The target is a protein with a lysozyme inhibitor LprI-like N-terminal domain. Its site is a helical surface of mixed charged and hydrophobic residues, bordered by loops.

Target sequence: MKSLFLFLLLTTGSLVAFSQTQSAMNKQAGQDYKDADKKLNDIYQLILKDYAANKAFISNLKDAQRIWIQFRDAQVKAMYPAAAKNYGSVFPMCRANYLTELTHQRTEALRVWLNGLPQGDVCTGSIGDKTGN

Starting antibody Fv: VH: DVQLQESGPSLVKPSQTLSLTCSVTGDSITSDSWSWIRKFPGNRLEYMGYVSFEGDTFYNPSLKSRISITRDTSKNQYYLDLNSVTTEDTATYYCANGNLRYWGQGTLVTVSA VL: DIVLTQSPATLSVTPGNSVSLSCRASQSVDIDFHWYQQKSHESPRLLIKAADILMSGIPSRFSGSGSGTDFTLSINSVETEDFGMYFCQQGKTDNPTFGGGTKLEIK

This is the structural model for those sequences.
């Protein structure tokens, strides 16, 4: 998907031209991240609710989520290691978009505890195991 | 895996207590919360209450003090008692686990003189 | 209690066409919102958990969307086995509630 990205902005006629108001684009990206973060936390809380009787799983999931938050923040620093001013006025938008991407990936990784694995998968682990044995 | 089966009378007289049993196989009842739901004629579903994996209960306020949900962990069963029934309590009664993923087949209970 | 209002009450469709079912909550339930199918003489079957998570074993023609108060169940290219009742359910509060249902029937 090469030069077709040149005009794949969703803007024809009715959309605000985002390149004209970087402040508005930064604000929208920040809101998109807040929405993604809320979705992840809601998914996480539903898993904790569903598996409340499996103490070992709950303890290990809490540890994993805490470590993932540390990983997320470190990965953002690896992507943008320089001072914010060095990336220009687009930086708040770019950083928020990257956080959103990482957060969606984590949400997808957690969804299996709510919907299960494909039929016939033998590598289920704790998925669906409300008891912990 | 987890299977639930309701049992109890299909006919109860007004003012009596409706008593149902849910038998759970494929999992221990101490490992989940367990619910009762009923479906009235006309397809309206009502959540009745649950007993938690710790043994705590919640009851729908609309049922007030008429409802009791208990369990017997040695039999892997939990129970519904609904007191002072009227014809308005005629419904199909379902047991289900806490997140309503697994349901019993349902049992029709008619309240009639 | 959180009231869930489903619309339409009845939806007639020719197999092969696509449909959308609506459910609105009287207050926000975040994503603690679920869709069930109930065919004649069967117990309810969980289709969609957490607004948009398709349960394992449910056909991919089913999808869910929404958060907060407005939720949609979509069925792309309805098949004959899809006819029956569809219920929404919220789990946000200690007193879960169900919508009044939508009957999906052959046109």
């Amino acid at each position: 998907m090469k030069s077709l990205f040149l005009f794949l902005l969703l803007t024809t006629g009715s959309l605000v031209a985002f390149s004209q108001t970087q402040s508005a684009m930064n604000k929208q990206a920040g809101q998109d991240y807040k929405d993604a973060d809320k979705k992840l936390n809601d998914i996480y809380q539903l898993i904790l609710k569903d598996y409340a009787a499996n103490k070992a799983f709950i303890s290990n999931l809490k540890d994993a989520q805490r470590i993932w938050i540390q990983f997320r923040d470190a990965q953002v620093k690896a992507m943008y290691p320089a001072a914010a001013k060095n990336y220009g006025s687009v930086f708040p938008m770019c950083r928020a978009n990257y956080l959103t991407e990482l957060t969606h990936q984590r949400t997808e990784a957690l969804r299996v505890w709510l919907n299960g694995l494909p039929q016939g998968d033998v590598c289920t682990g704790s998925i669906g195991d409300k008891t912990g044995n | 895996d987890v299977q639930l089966q309701e049992s109890g009378p299909s006919l109860v007289k007004p003012s009596q207590t409706l008593s149902l049993t849910c038998s759970v196989t494929g999992d221990s009842i101490t490992s989940d919360s367990w619910s009762w739901i009923r479906k009235f004629p006309g397809n309206r579903l009502e959540y009745m209450g649950y007993v938690s994996f710790e043994g705590d209960t919640f009851y729908n306020p609309s049922l007030k003090s008429r409802i009791s949900i208990t369990r017997d962990t040695s039999k892997n069963q939990y129970y519904l008692d609904l007191n002072s029934v009227t014809t308005e309590d005629t419904a199909t009664y379902y047991c289900a686990n806490g997140n309503l993923r697994y349901w019993g087949q349902g049992t029709l209970v008619t309240v009639s003189a | 209690d959180i009231v869930l209002t489903q619309s339409p009450a009845t939806l007639s469709v020719t197999p092969g066409n696509s449909v959308s079912l609506s459910c609105r909550a009287s207050q926000s339930v975040d994503i603690d919102f679920h869709w069930y199918q109930q065919k004649s003489h069967e117990s309810p079957r969980l289709l969609i958990k957490a607004a948009d998570i398709l349960m394992s074993g449910i056909p991919s023609r089913f999808s869910g969307s929404g958060s907060g108060t407005d939720f949609t169940l979509s069925i792309n290219s309805v098949e004959t086995e899809d006819f029956g009742m569809y219920f929404c359910q919220q789990g946000k509060t200690d007193n879960p509630t169900f919508g009044g249902g939508t009957k999906l029937e052959i046109k």

Residues are numbered sequentially along each chain, rather than by an antibody scheme. Nothing here was measured: structures and binding outcomes alike were computational predictions.

At the start, the light chain made most of the contacts. Light-chain D30, D52 and D32 formed salt bridges with target K38, K39 and K49, respectively, and light-chain K49 paired with target D50. Light-chain I31 and I53 rested against the helices, while the heavy chain reached target D50, A52, A53 and T131. Each trial altered the best design so far, called the parent sequence.

## Trial 1: light-chain P96→Y

Of the parent sequence and the P96→Y variant, the better predicted binder was the variant. This CDR-L3 proline had made no lasting contact, and tyrosine only grazed target K49. So small a contact hardly explained the gain, which may have come from the loop's shape or internal packing. The change was carried forward.

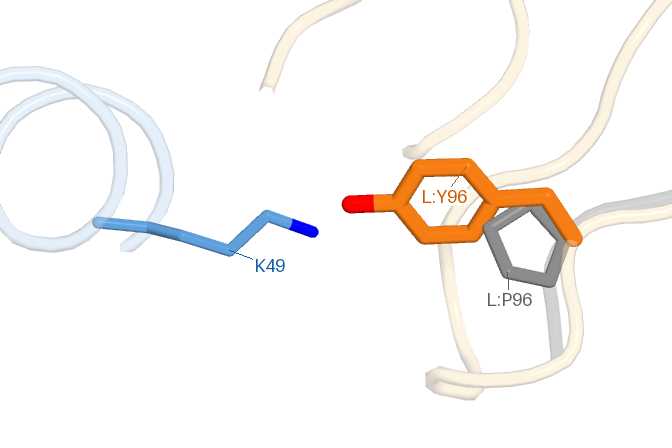
Light-chain P96→Y near target K49, with the old side chain gray, the new one orange and the target blue. Each close-up shows one of several predicted models, with close polar atoms joined by dashes; the text follows the consensus of the predictions, so the two can differ.

## Trial 2: light-chain F33→L and I53→V

With F33→L and I53→V together, predicted binding worsened sharply. Light-chain F33 in CDR-L1 had no persistent target contact, whereas I53 in CDR-L2 lay against target R111, L114 and N115. The variant could not be placed reliably on the target. Both side chains became smaller, possibly loosening the packing, but this trial could not separate their effects.

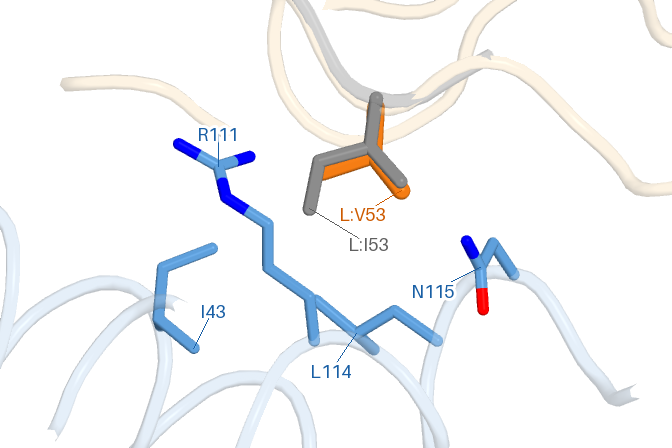
Light-chain I53→V with target I43, R111, L114 and N115.

## Trial 3: light-chain I31→Y

The I31→Y variant was predicted to perform better against the target than the parent sequence. In CDR-L1, isoleucine had touched target K39, D42, I43 and L46. Tyrosine kept only K39 and D42, while neighbouring light-chain D30 gained packing against target D42. A broad ring may have fitted along those charged side chains better than a branched aliphatic group did. Tyrosine joined the parent sequence.

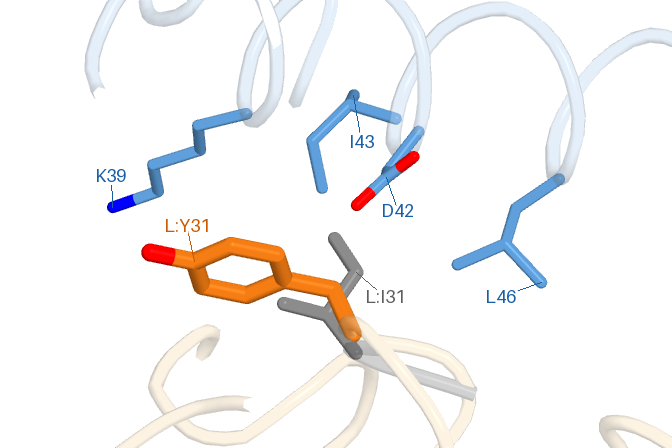
Light-chain I31→Y beside target K39, D42, I43 and L46.

## Trial 4: light-chain Y96→D

The Y96→D variant was modelled as a much weaker binder than the parent sequence. Tyrosine had brushed target K49, so an acid might have seemed a natural partner, yet no dependable bound arrangement emerged. Since both proline and tyrosine had been tolerated, one possible reason was the cost of putting a charge in a partly sheltered spot.

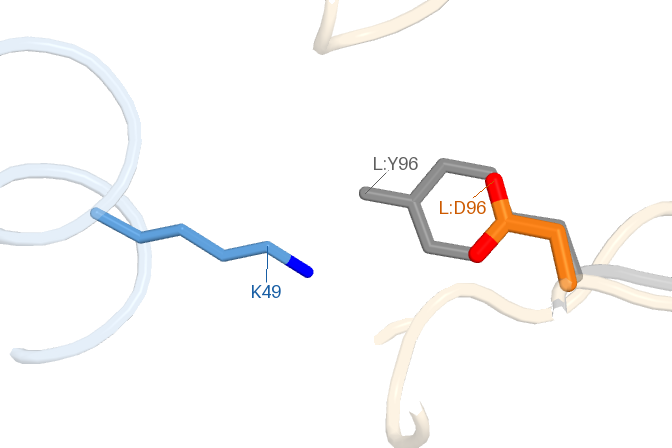
Light-chain Y96→D near target K49.

## Trial 5: light-chain Y31→E

For Y31→E, binding was expected to fall steeply. The ring had lain against target K39 and D42, and with glutamate the antibody's placement became uncertain. Although an acid could in principle pair with the lysine, lost packing and repulsion from the aspartate may have outweighed that attraction.

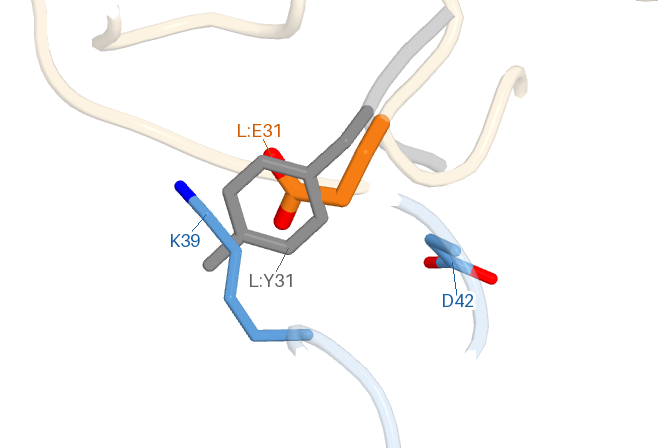
Light-chain Y31→E with target K39 and D42.

## Trial 6: light-chain I53→V

After I53→V alone, predicted binding to the target was reduced. Valine still met target R111, L114 and N115, but with one carbon fewer it probably filled the space less well. The loss was milder than in trial 2, suggesting that light-chain F33→L had added to the damage there, although the parent sequences differed.

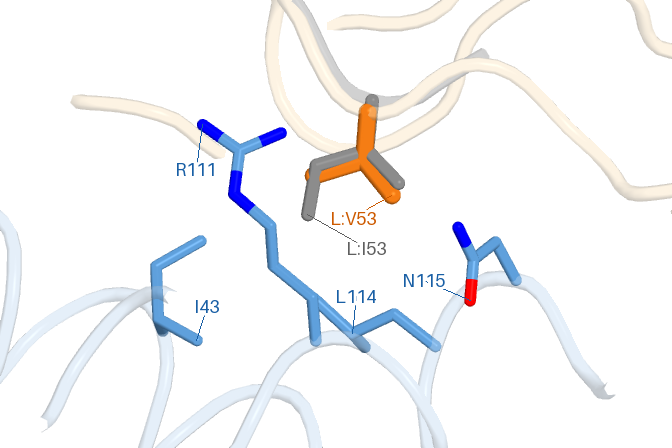
Light-chain I53→V among target I43, R111, L114 and N115.

## Trial 7: light-chain D30→H

Between the parent sequence and the D30→H variant, the better computed binder was the parent. This CDR-L1 aspartate had formed a salt bridge with target K38, despite sitting near the like charge of target D42. Histidine hydrogen-bonded to that lysine and lay against it, and light-chain M55 gained contact with target L114. These contacts apparently did not make up for the lost charge pair.

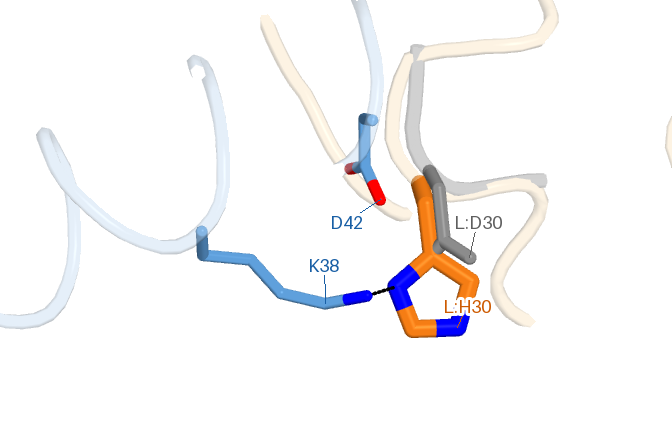
Light-chain D30→H beside target K38 and D42.

## Trial 8: heavy-chain S31→F and F53→P

Modelled binding with S31→F and F53→P worsened greatly. In CDR-H1, serine had touched target K130 and T131, and its replacement met A53 and T131. In CDR-H2, proline lost the contacts that phenylalanine had made with target A52 and A53. Elsewhere, light-chain D30 gained packing against target K38, and light-chain L54 a backbone hydrogen bond to target N115. Losing the CDR-H2 ring was a plausible cause, but neither change was tested alone.

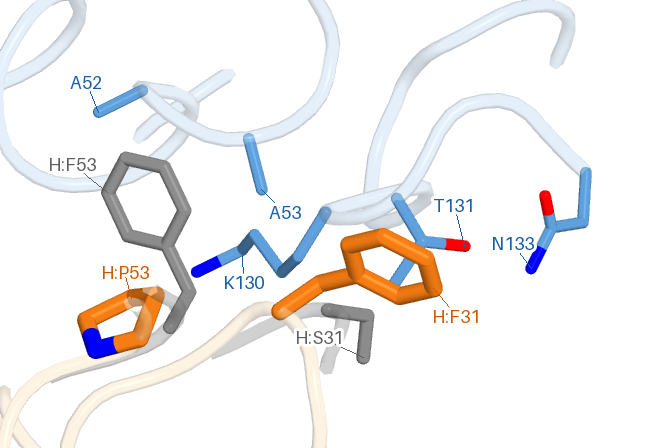
Heavy-chain S31→F and F53→P with target A52, A53, K130, T131 and N133.

## Trial 9: heavy-chain S52→D

The S52→D variant was predicted to perform on par with the parent sequence. Neither residue at this CDR-H2 position made a lasting contact with the target, so the added charge presumably had little to attract or repel. Serine stayed.

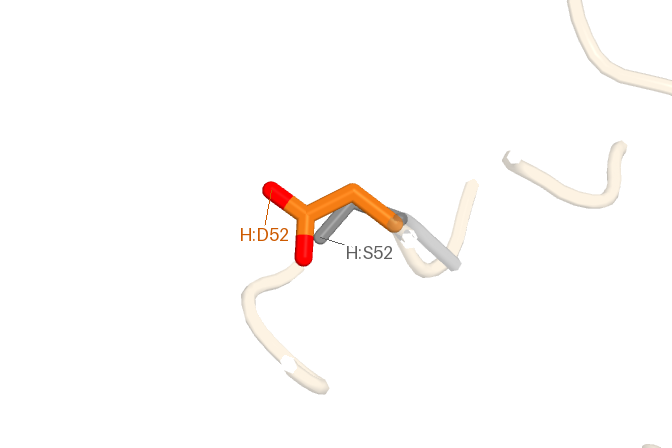
Heavy-chain S52→D, with no target residue close enough to be drawn.

## Trial 10: light-chain Y31→W and M55→H

The variant carrying Y31→W and M55→H was a far weaker predicted binder than the parent sequence. Tyrosine had contacted target K39 and D42, and the CDR-L2 methionine target N115, but the new complex was too uncertain to read. Tryptophan may have been too bulky, or histidine a poor substitute for flexible methionine, and the two effects could not be told apart.

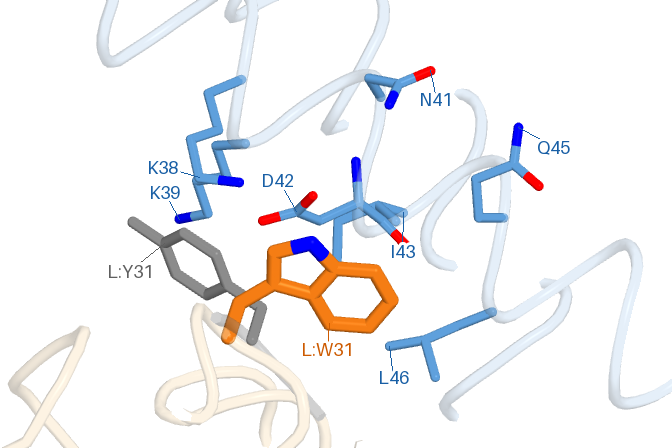
Light-chain Y31→W, overlaid on the earlier design's pose, among target residues including K39, D42, I43 and L46.

## Trial 11: heavy-chain D27→S

For D27→S, binding was expected to hold. The CDR-H1 aspartate had only skimmed target T131, and serine made no consistent contact, suggesting that this edge of the interface contributed little. The change was not carried forward.

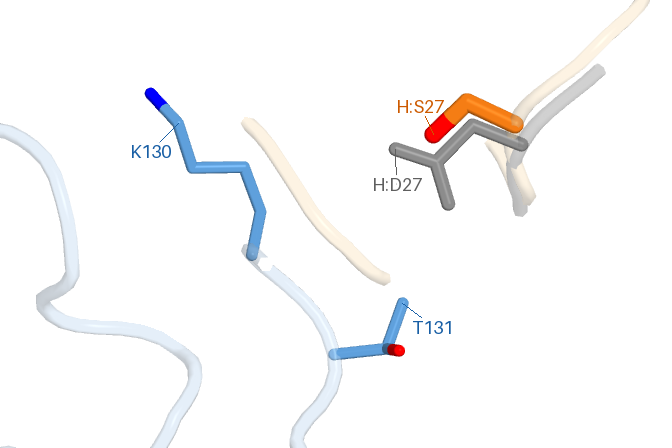
Heavy-chain D27→S near target K130 and T131.

## Trial 12: light-chain Y31→Q

After Y31→Q, computed binding was greatly reduced. Tyrosine's packing against target K39 and D42 gave way to a complex with no well-defined arrangement. Because glutamine is neutral, charge repulsion could not explain both this result and that of glutamate. Loss of nonpolar surface, which isoleucine and tyrosine each supplied, was a likelier common cause.

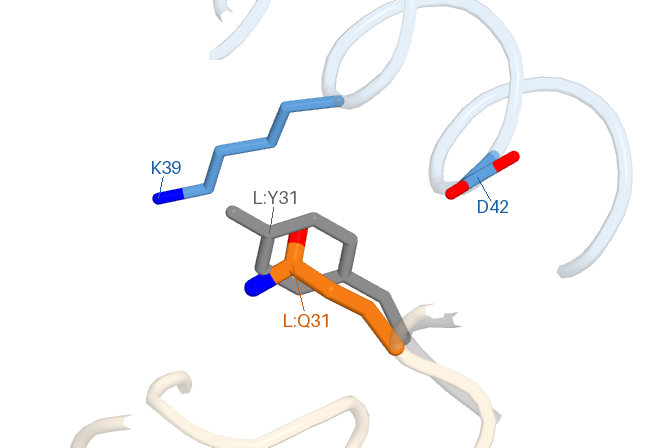
Light-chain Y31→Q, overlaid on the earlier design's pose, with target K39 and D42.

## Trial 13: light-chain D30→E

Of the parent sequence and the D30→E variant, the parent was by far the better predicted binder. Glutamate kept the salt bridge to target K38 and lay against that lysine. It remained near the negative charge of target D42 but no longer packed against it. These modest shifts did not explain so large a loss, though the longer side chain may have fitted poorly.

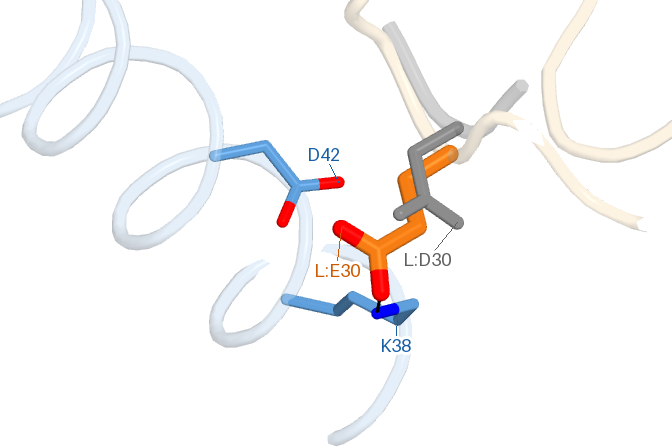
Light-chain D30→E with target K38 and D42.

## Trial 14: heavy-chain N97→E

Predicted binding with N97→E worsened. Neither side chain at this CDR-H3 position engaged the target steadily, but in the variant heavy-chain R101 sat close to target K130. The change may therefore have acted indirectly, shifting the loop so that two positive charges approached each other.

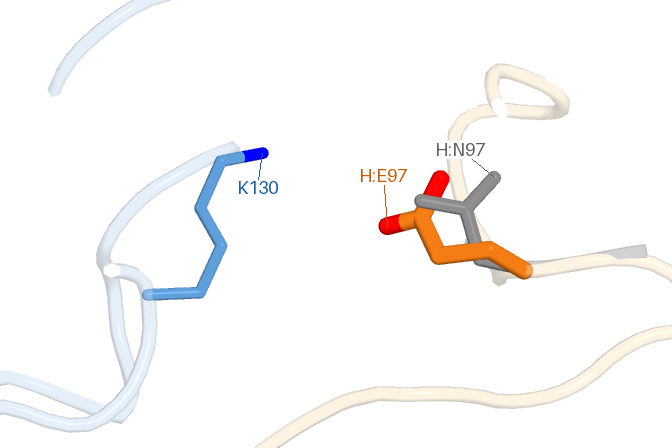
Heavy-chain N97→E near target K130.

## Trial 15: heavy-chain N99→G

The N99→G variant was computed to perform worse against the target than the parent sequence. This CDR-H3 asparagine had rested against target D50 and hydrogen-bonded to it, and glycine lost both interactions. An amide is a good hydrogen-bond donor to a carboxylate, so its removal was a likely cause, perhaps along with a more flexible loop.

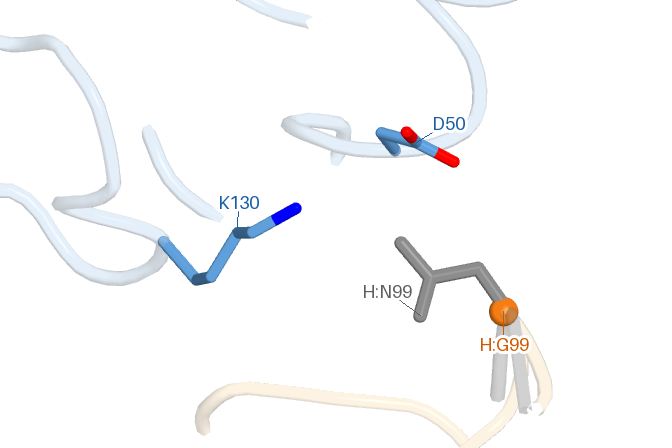
Heavy-chain N99→G with target D50 and K130.

## Trial 16: heavy-chain S31→G and light-chain S56→R

The variant with S31→G and S56→R was a stronger predicted binder than the parent sequence. Light-chain S56 in CDR-L2 had shared a backbone-to-backbone hydrogen bond with target N115 and bonded to the backbone of target L117. Arginine instead lay along target N115, G116, L117 and P118, hydrogen-bonding to the G116 backbone. On the heavy chain, serine's packing against target K130 and T131 gave way to faint glycine contacts with those residues and target A53. Arginine's reach may have suited the target loop, but neither change was isolated. Both were kept.

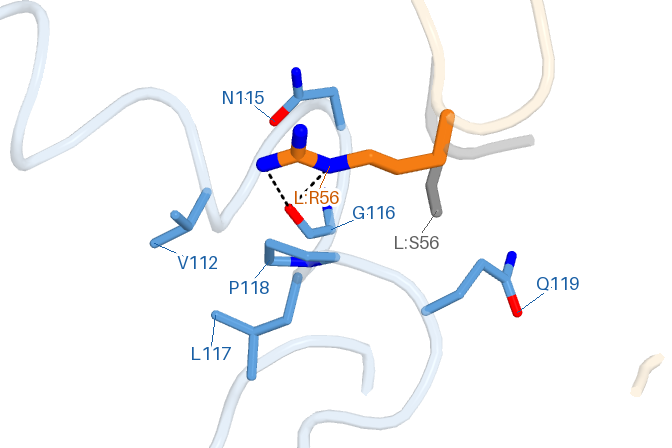
Light-chain S56→R with target V112, N115, G116, L117, P118 and Q119.

## Trial 17: light-chain Y31→N

For Y31→N, binding was expected to fall sharply. Without the ring against target K39 and D42, no trustworthy binding geometry was found. Like glutamate and glutamine, asparagine probably offered too little nonpolar surface for this patch of helix.

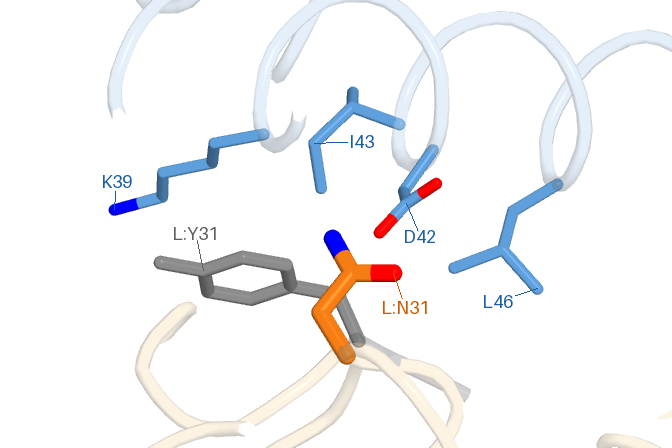
Light-chain Y31→N, overlaid on the earlier design's pose, with target K39, D42, I43 and L46.

## The final design

The best design came from trial 16 and carried light-chain I31→Y, S56→R and P96→Y, plus heavy-chain S31→G. It was predicted to bind far better than the starting antibody, and its interface was modelled with confidence.

Final sequence: VH: DVQLQESGPSLVKPSQTLSLTCSVTGDSITGDSWSWIRKFPGNRLEYMGYVSFEGDTFYNPSLKSRISITRDTSKNQYYLDLNSVTTEDTATYYCANGNLRYWGQGTLVTVSA VL: DIVLTQSPATLSVTPGNSVSLSCRASQSVDYDFHWYQQKSHESPRLLIKAADILMRGIPSRFSGSGSGTDFTLSINSVETEDFGMYFCQQGKTDNYTFGGGTKLEIK

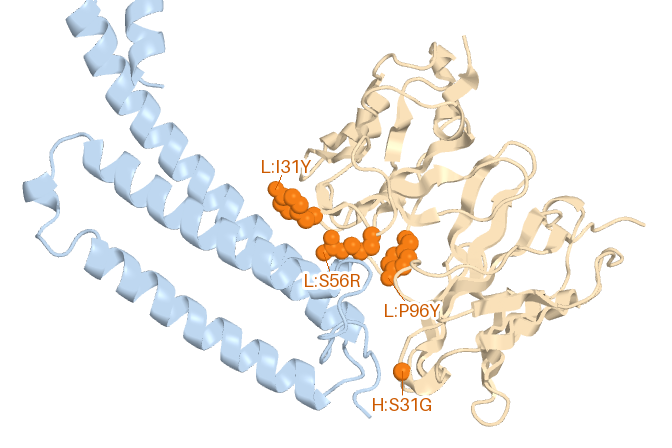
The whole final complex, with the target pale blue, the binder pale orange and side chains that differ from the start as orange spheres.

## What this target wants

The predictions favored a closely fitted light chain, with tyrosine at 31 against target K39 and D42, aspartate at 30 paired with target K38, and isoleucine at 53 against target R111, L114 and N115. They also favored tyrosine at light-chain 96 and, as a pair, glycine at heavy-chain 31 with arginine at light-chain 56 along the target loop.

On the heavy chain, they favored asparagine at 99 as a partner for target D50, and possibly the ring of F53 against target A52 and A53. The salt bridges from light-chain D32, K49 and D52 persisted in the final design but were never tested.

The predictions argued against acids or amides at light-chain 31, aspartate at light-chain 96, histidine at light-chain 30 and glutamate at heavy-chain 97. Even the conservative light-chain changes D30→E and I53→V lowered predicted binding, suggesting that this site is sensitive to side-chain size as well as chemistry.